# A helical minibinder against a Pseudomonas DUF3077 protein

The binder covered a long, mostly helical face of a DUF3077 domain-containing protein from Pseudomonas. Leucine, isoleucine, valine and alanine formed a nonpolar stretch of that face, while charged side chains and a tryptophan lay farther along it.

Target sequence: MKNPTSHKVLFGRYSDTDATLFSVNTGTPLINLLENASIALDGSCALNEELACGDSAHRRSLQWAALQLDEMAKALIDAAVLGILAEQSGRVERTQ

Starting binder: MSKEEKERFLAALAYMRSNNFPSPPDEGDDEEAIEGPIDRLSGLRKLLKILKELIKEEGLEGEEGLEELEEILDKMEEKAEELEKKLKKKR

The two are predicted to dock like this:
């Protein structure tokens, strides 16, 4: 009962609308959300270091990849935050 | 719910809703290529601090696997801070 899980989070916006391609599934344990957010951040950091240290023949592709990894990390962390807040709200309602 | 809890939930929602990272420029300038990642890292660091505080407030520190959560969060914050500093040096 004290194991919050992910709240649904939409990400991967592909146009000027609010339409998105991806979502974080509900019910994922916090540890899995954070492990994967950490992996995404590691990848983004590696790409941004490559971009900052010199010319790359693939600069634009690497910039877009780093952006997507940052969006993924943010979505996973958002899902964890909202999952805790949702559990917190439900717990207060049940105990009172 | 408490007023404080409601305010934190609404703040998290507002942060999420405002969080569409801008696209990279069509023709990347090295300086512009650095500013985008710096802004995103700063945002992620703030979000990580919020998550750490929530974990502590909910008493999740005593749950099985909580040590792993804190270790992961600490590593993410360190990585983000380190890269942000490296990128600012290249401005």
């Amino acid at each position: 009962m004290k194991n919050p899980t992910s709240h649904k989070v939409l990400f991967g916006r592909y146009s000027d609308t609010d339409a998105t391609l991806f979502s974080v599934n509900t019910g994922t344990p916090l540890i899995n959300l954070l492990e994967n957010a950490s992996i995404a951040l590691d990848g983004s950091c590696a790409l941004n270091e490559e971009l900052a240290c010199g010319d790359s023949a693939h600069r634009r592709s690497l910039q877009w990849a780093a952006l997507q990894l940052d969006e993924m990390a943010k979505a996973l962390i958002d899902a964890a935050v909202l999952g805790i807040l949702a559990e917190q709200s439900g717990r207060v309602e049940r105990t009172q | 719910m408490s007023k404080e809890e409601k305010e934190r939930f609404l703040a998290a929602l507002a942060y999420m809703r405002s969080n569409n990272f801008p696209s990279p420029p069509d023709e990347g300038d090295d300086e512009e290529a650095i500013e985008g990642p710096i802004d995103r890292l700063s945002g992620l660091r703030k979000l990580l601090k919020i998550l750490k505080e929530l974990i502590k407030e909910e008493g999740l520190e005593g749950e099985e696997g909580l040590e792993e959560l804190e270790e992961i969060l600490d590593k993410m914050e360190e990585k983000a801070e380190e890269l942000e500093k490296k990128l600012k040096k290249k401005r």

All structures and outcomes here were computed, so statements about binding describe the quality of a modelled interface that no experiment has checked.

The binder's second helix ran along target K74, I77, V81 and I84, and its third followed the target from L30 to A52. Its first helix rested against target L82 and L85, and the following loop reached target R60 and W64. Each variant was made from the baseline, the best design at that point. Residues below belong to the binder unless assigned to the target.

## The second helix and its flanks

Variant 1 combined N20L, G28A and M76L. N20 had rested on target R13, G28 had grazed target R59 and Q63, and M76 had lain against target A37, S38, L41 and I77. It scored level with the baseline and was set aside. In a shifted pose, L20 met target K74 and L76 moved to target S44, C45 and N48, so new packing may have offset what was lost.

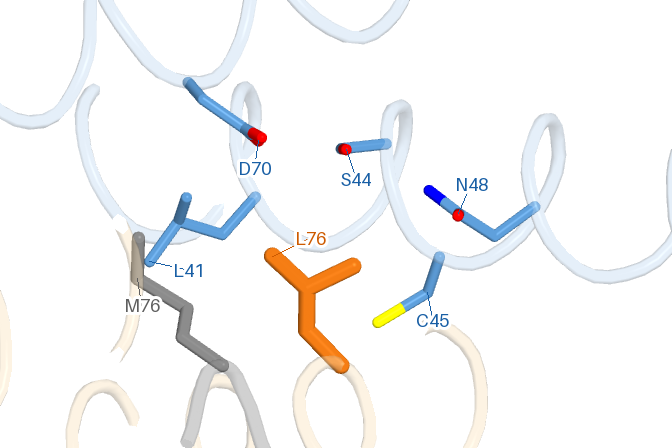
M76L near target S44, C45 and N48, with the old binder laid onto the new pose, the old side chain gray, the new one orange and target residues blue. Throughout, dashed lines are the polar contacts of just the one model drawn; the discussion ignores those that don't recur across predictions.

Variant 2 carried L54F, at a leucine touching target V81, I84 and L85, and L60P, at a loop residue touching target P4. Predicted affinity hardly moved, and the baseline stayed. F54 kept target I84 and L85, while P60 only brushed target N3. Position 54 apparently had room for a larger nonpolar group.

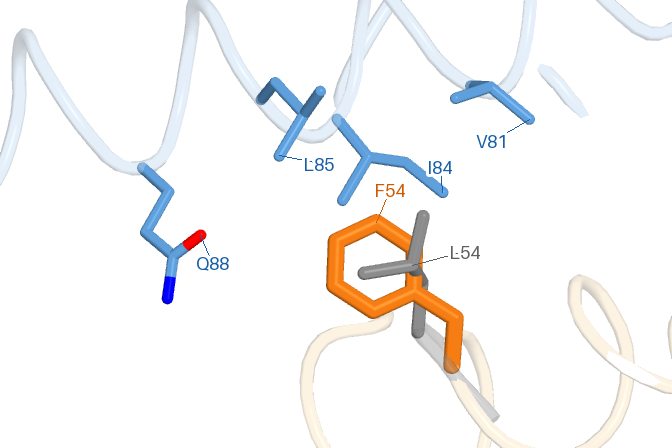
L54F beside target V81, I84, L85 and Q88.

In variant 3, D30E lengthened an acid paired with target R59, and L48A shortened a side chain resting on target I77. The result was roughly a tie, and neither was kept. Neither new residue held a lasting contact, but L44 gained target D70 and A73, perhaps in compensation.

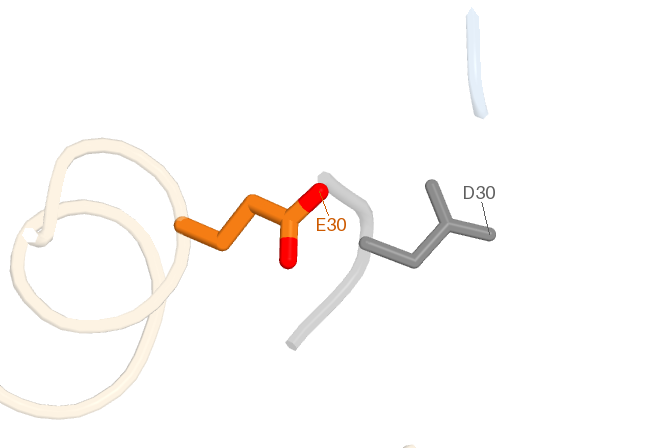
D30E with the old binder laid onto the new pose and no target residue near enough to draw.

Variant 4 made two replacements in the second helix, L47I and L51Q. L47 had touched target K74 and I77, and L51 had sat among target L34, I77, A80 and V81. The pair scored far below the baseline, and the binder could not be placed reliably. Burying a polar amide among nonpolar groups was a likely cause, although the branched isoleucine may have contributed.

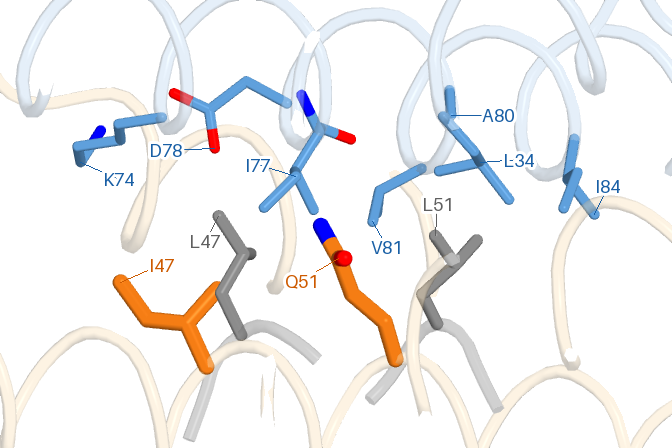
L51Q and L47I laid onto the earlier pose, near target L34, K74, I77, A80 and V81.

Variant 5 brought together E27Q, L44E and L51F. E27 had skimmed target R60, L44 had leaned on target K74, and L51 had filled the pocket around target A80. A large reduction in affinity was predicted, with no dependable pose. The ring may have been too bulky for the pocket, or glutamate too costly to shield from water at position 44.

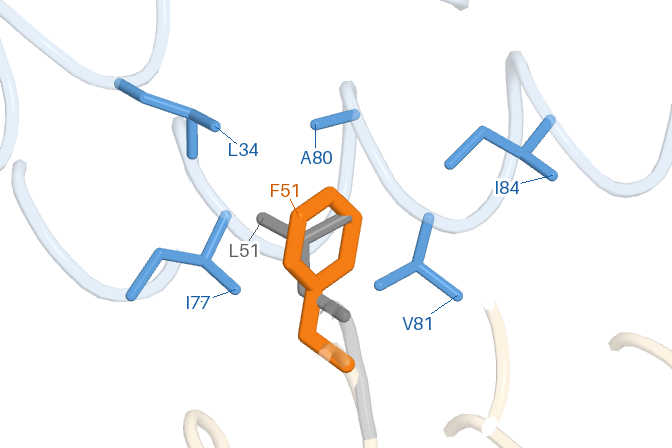
L51F among target L34, I77, A80, V81 and I84.

## The ends of the second helix and nearby surfaces

Variant 6 paired A33S with E58L. A33 had only grazed target Q63, whereas E58 had touched target I84, hydrogen-bonded to target Q88 and formed a salt bridge with target R91. It fell far below the baseline. The pose moved, and L58 retained only packing against target Q88. Leucine can make neither polar interaction, which plausibly explained the drop, though A33S was not tested separately.

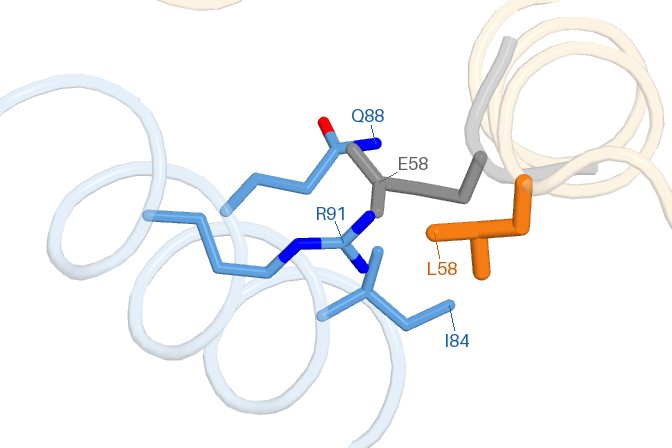
E58L beside target I84, Q88 and R91.

Variant 7 joined M1W, at a terminus touching target S89, with M76L, at the methionine over target A37, S38, L41 and I77. Expected affinity was about the same, so the baseline stood. W1 added a hydrogen bond to target S89, and L76 again settled on target S44, C45 and N48, apparently a comparable resting place.

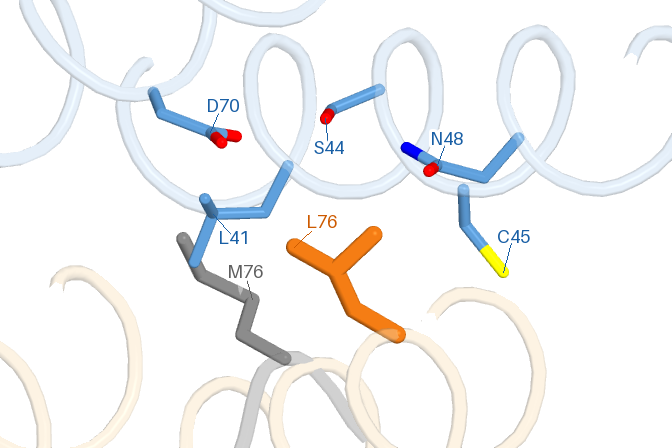
M76L near target L41, S44, C45 and N48, with the old binder laid onto the new pose.

Variant 8 altered the loop after the second helix with L60I and E63T. L60 had touched target P4, and E63 had no regular partner. This scored alongside the baseline and was not retained. I60 reached target M1, P4 and I84, and T63 brushed target L30. Extra contact with the target's probably mobile terminus seemed to be worth little.

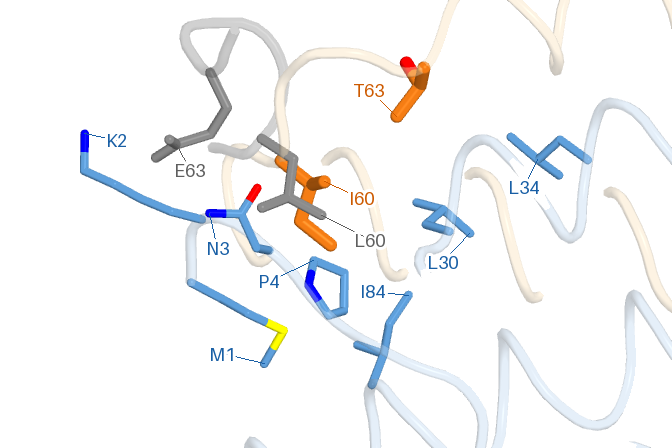
L60I and E63T near target M1, P4, L30 and I84.

## The middle of the target face and its rim

Variant 9 comprised L44K, L51S and K79R. L44 had contacted target K74, L51 the pocket around target A80, and K79 target C45. These replacements were expected to reduce affinity sharply, and no trustworthy pose emerged. Serine would leave the pocket underfilled, and lysine would bring a positive charge beside target K74, so either could have been responsible.

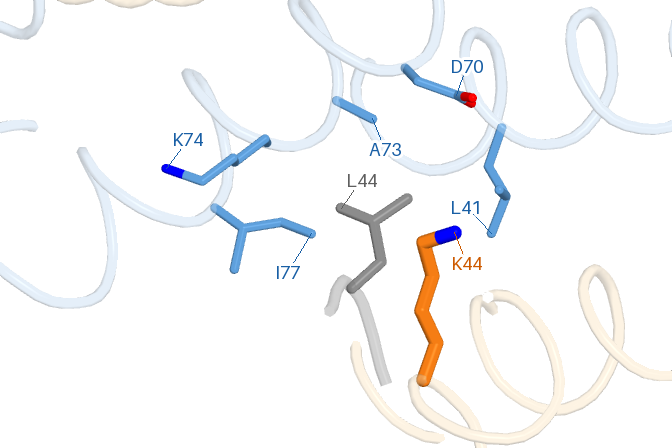
L44K laid onto the earlier pose, near target L41, D70, A73, K74 and I77.

Variant 10 introduced A12S, L47E and L60Y. A12 had lightly met target V81, L82 and L85, L47 had lain on target K74 and I77, and L60 on target P4. It came out about even, leaving the baseline in place. The binder shifted, S12 lost touch, Y60 met target N3, and E47 sat near the like-charged target D78. New packing, including F9 on target V81, may have balanced that repulsion.

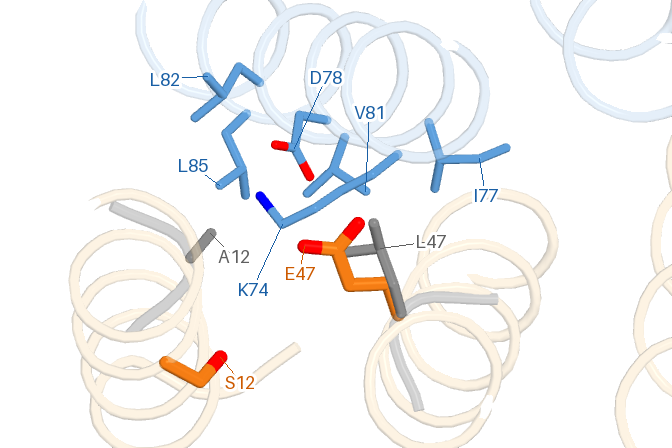
L47E and A12S near target K74, I77, D78, V81, L82 and L85.

In variant 11 the replacements were L44K, L48M and E63K. The leucines had touched target K74 and I77 respectively, while E63 had made no persistent contact. It scored far below the baseline and gave no reliable placement. Since L51 was intact and position 48 had tolerated alanine, suspicion fell mainly on the charge at position 44.

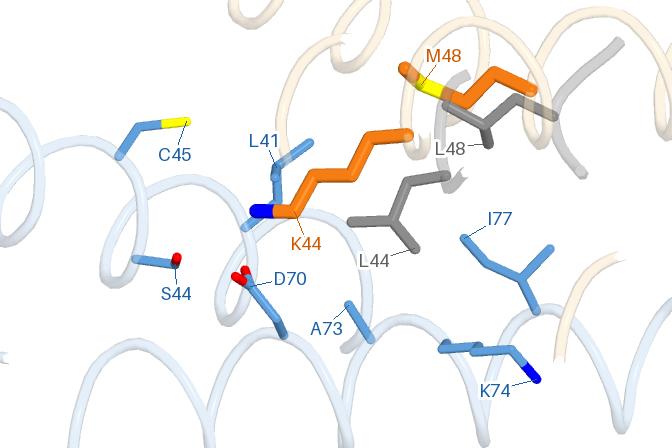
L44K and L48M laid onto the earlier pose, near target L41, A73, K74 and I77.

Variant 12 combined R8H, E58D and I72F. R8 had skimmed target L85 and Q88, E58 had engaged target I84, Q88 and R91, and I72 had rested on target L34 and E35. The set was expected to reduce affinity. F72 kept the same partners, but H8 and D58 held none. Aspartate preserved the charge yet was probably too short to reach.

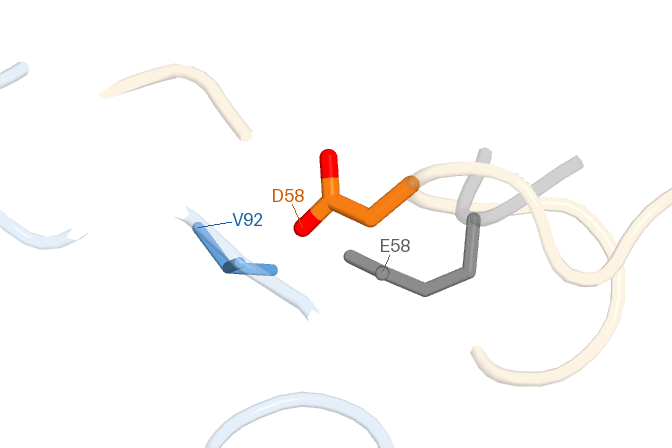
E58D near target V92, with the old binder laid onto the new pose.

Variant 13 carried D26S, L51E and E58D. The D26 backbone had hydrogen-bonded to target R60, L51 had occupied the nonpolar pocket, and E58 had reached target Q88 and R91. Predicted affinity dropped steeply, and the pose became uncertain. A buried carboxylate at position 51 likely added to the cost of shortening E58.

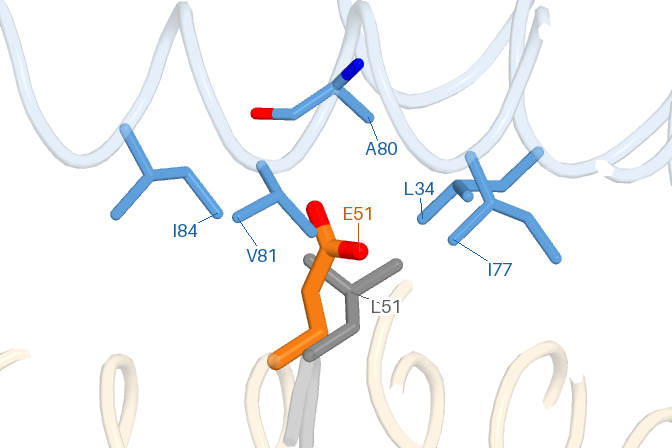
L51E among target L34, I77, A80, V81 and I84.

Variant 14 changed each helix, through F9L, L48E and A80S. F9 had lain against target L82 and L85, L48 against target I77, and A80 had just reached target L41. It landed far below the baseline, without a credible pose. A charge beside target I77 may have been harder to accommodate than the earlier alanine, though the other replacements could not be excluded.

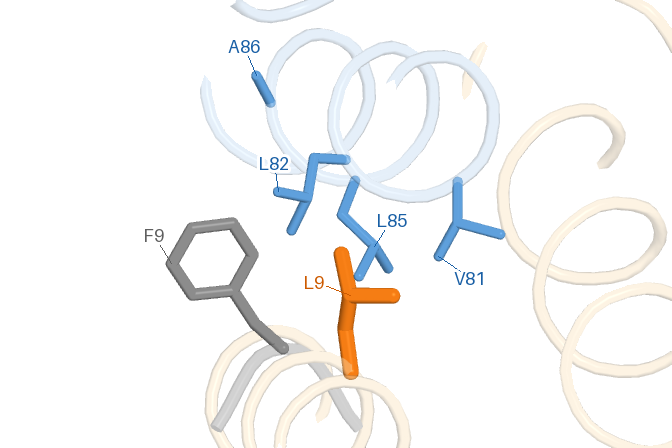
F9L laid onto the earlier pose, near target V81, L82, L85 and A86.

## The outer helices and the surface around target D70

Variant 15 made the replacements F9Y and K90R, where F9 had touched target L82 and L85 and K90 target A52. No appreciable change in affinity was predicted, and the starting design remained the baseline. Y9 kept target L85 while R90 came away from the surface, suggesting that the lost peripheral contacts mattered little.

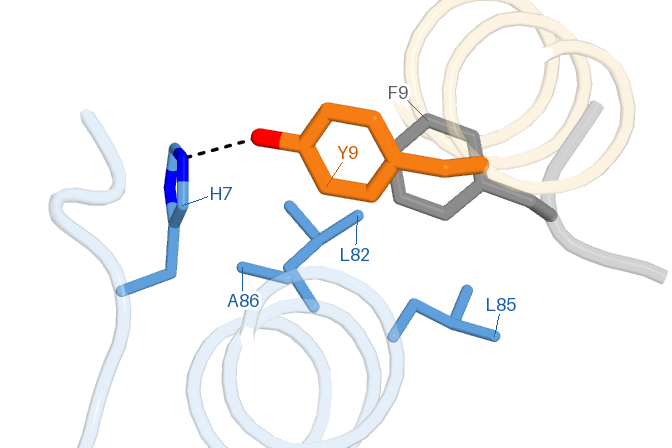
F9Y beside target H7, L82, L85 and A86.

Variant 16 combined D26E, G36Q and L83K. D26 had made its backbone hydrogen bond to target R60, G36 had lacked a stable partner, and L83 had covered target C45 and E49. It scored above the baseline, and all three replacements were carried forward. E26 only grazed target R60, Q36 remained free, K83 touched target A52, and M76 gained target S44. These contacts did not readily explain the gain, though replacing glycine may have steadied the second helix.

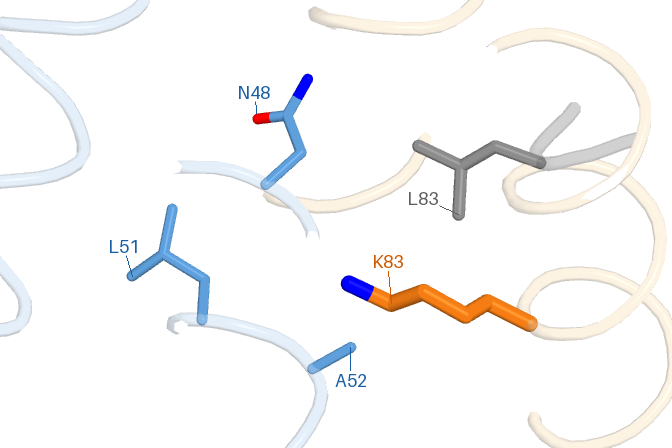
L83K near target N48, L51 and A52, with the old binder laid onto the new pose.

Variant 17 added R40I and L69W. In the new baseline, R40 had lain against target L67 and formed a salt bridge with target D70, while L69 had touched target L34, A37 and S38. The pair was expected to enhance affinity and became part of the baseline. The pose shifted, placing I40 against target L67, D70, E71 and K74, with W69 merely brushing target L34. Q36 reached target L67, and P25 and D30 engaged target R60, while the first helix lost contacts. Broader packing around position 40 may have outweighed the lost salt bridge, but neither replacement was tried alone.

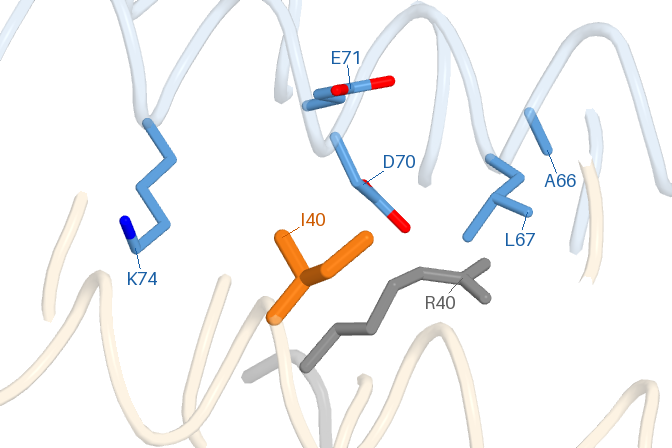
R40I beside target A66, L67, D70, E71 and K74.

Variant 18 paired E68K with K83Y. E68 had no consistent contact, whereas K83, in the shifted baseline, had touched target C45 and N48, hydrogen-bonded to target S44 and formed a salt bridge with target D70. The variant roughly matched the baseline and was not adopted. K68 stayed free, and Y83 kept the lysine's neighbors, added target L41 and hydrogen-bonded to target S44 and D70. Ring packing and a hydroxyl apparently substituted for the charge pair.

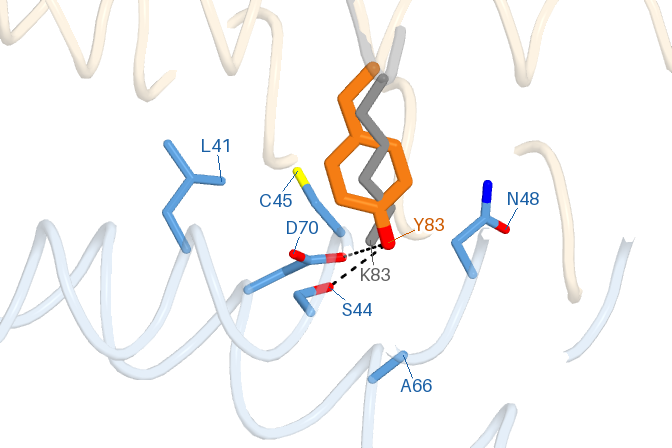
K83Y among target L41, S44, C45, N48 and D70.

## The whole interface

The best design was variant 17, carrying D26E, G36Q, R40I, L69W and L83K. It scored far above the starting design, and its interface was predicted with confidence.

Final binder: MSKEEKERFLAALAYMRSNNFPSPPEEGDDEEAIEQPIDILSGLRKLLKILKELIKEEGLEGEEGLEEWEEILDKMEEKAEEKEKKLKKKR

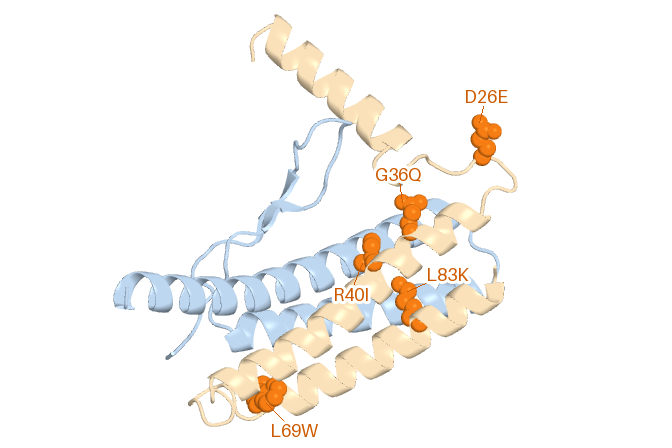
The final complex, with the target pale blue, the binder pale orange and side chains that differ from the start as orange spheres.

The predictions favored a nonpolar stripe along the second helix, with leucine at position 51 against target I77, A80 and V81, and leucine at position 44 beside target A73 and K74. At the end of that helix they favored glutamate at position 58, long enough to reach target Q88 and R91. The gains came with isoleucine at 40, glutamine at 36 and lysine at 83, where tyrosine also suited target S44 and D70. Because replacements always came in groups, these individual preferences remained inferences.

Position 54 accepted leucine or phenylalanine, position 76 methionine or leucine, and loop position 60 varied side chains. The predicted choices to avoid were polar, charged or aromatic residues at 51, either charge at 44, probably an acid at 48, and a shorter or nonpolar side chain at 58.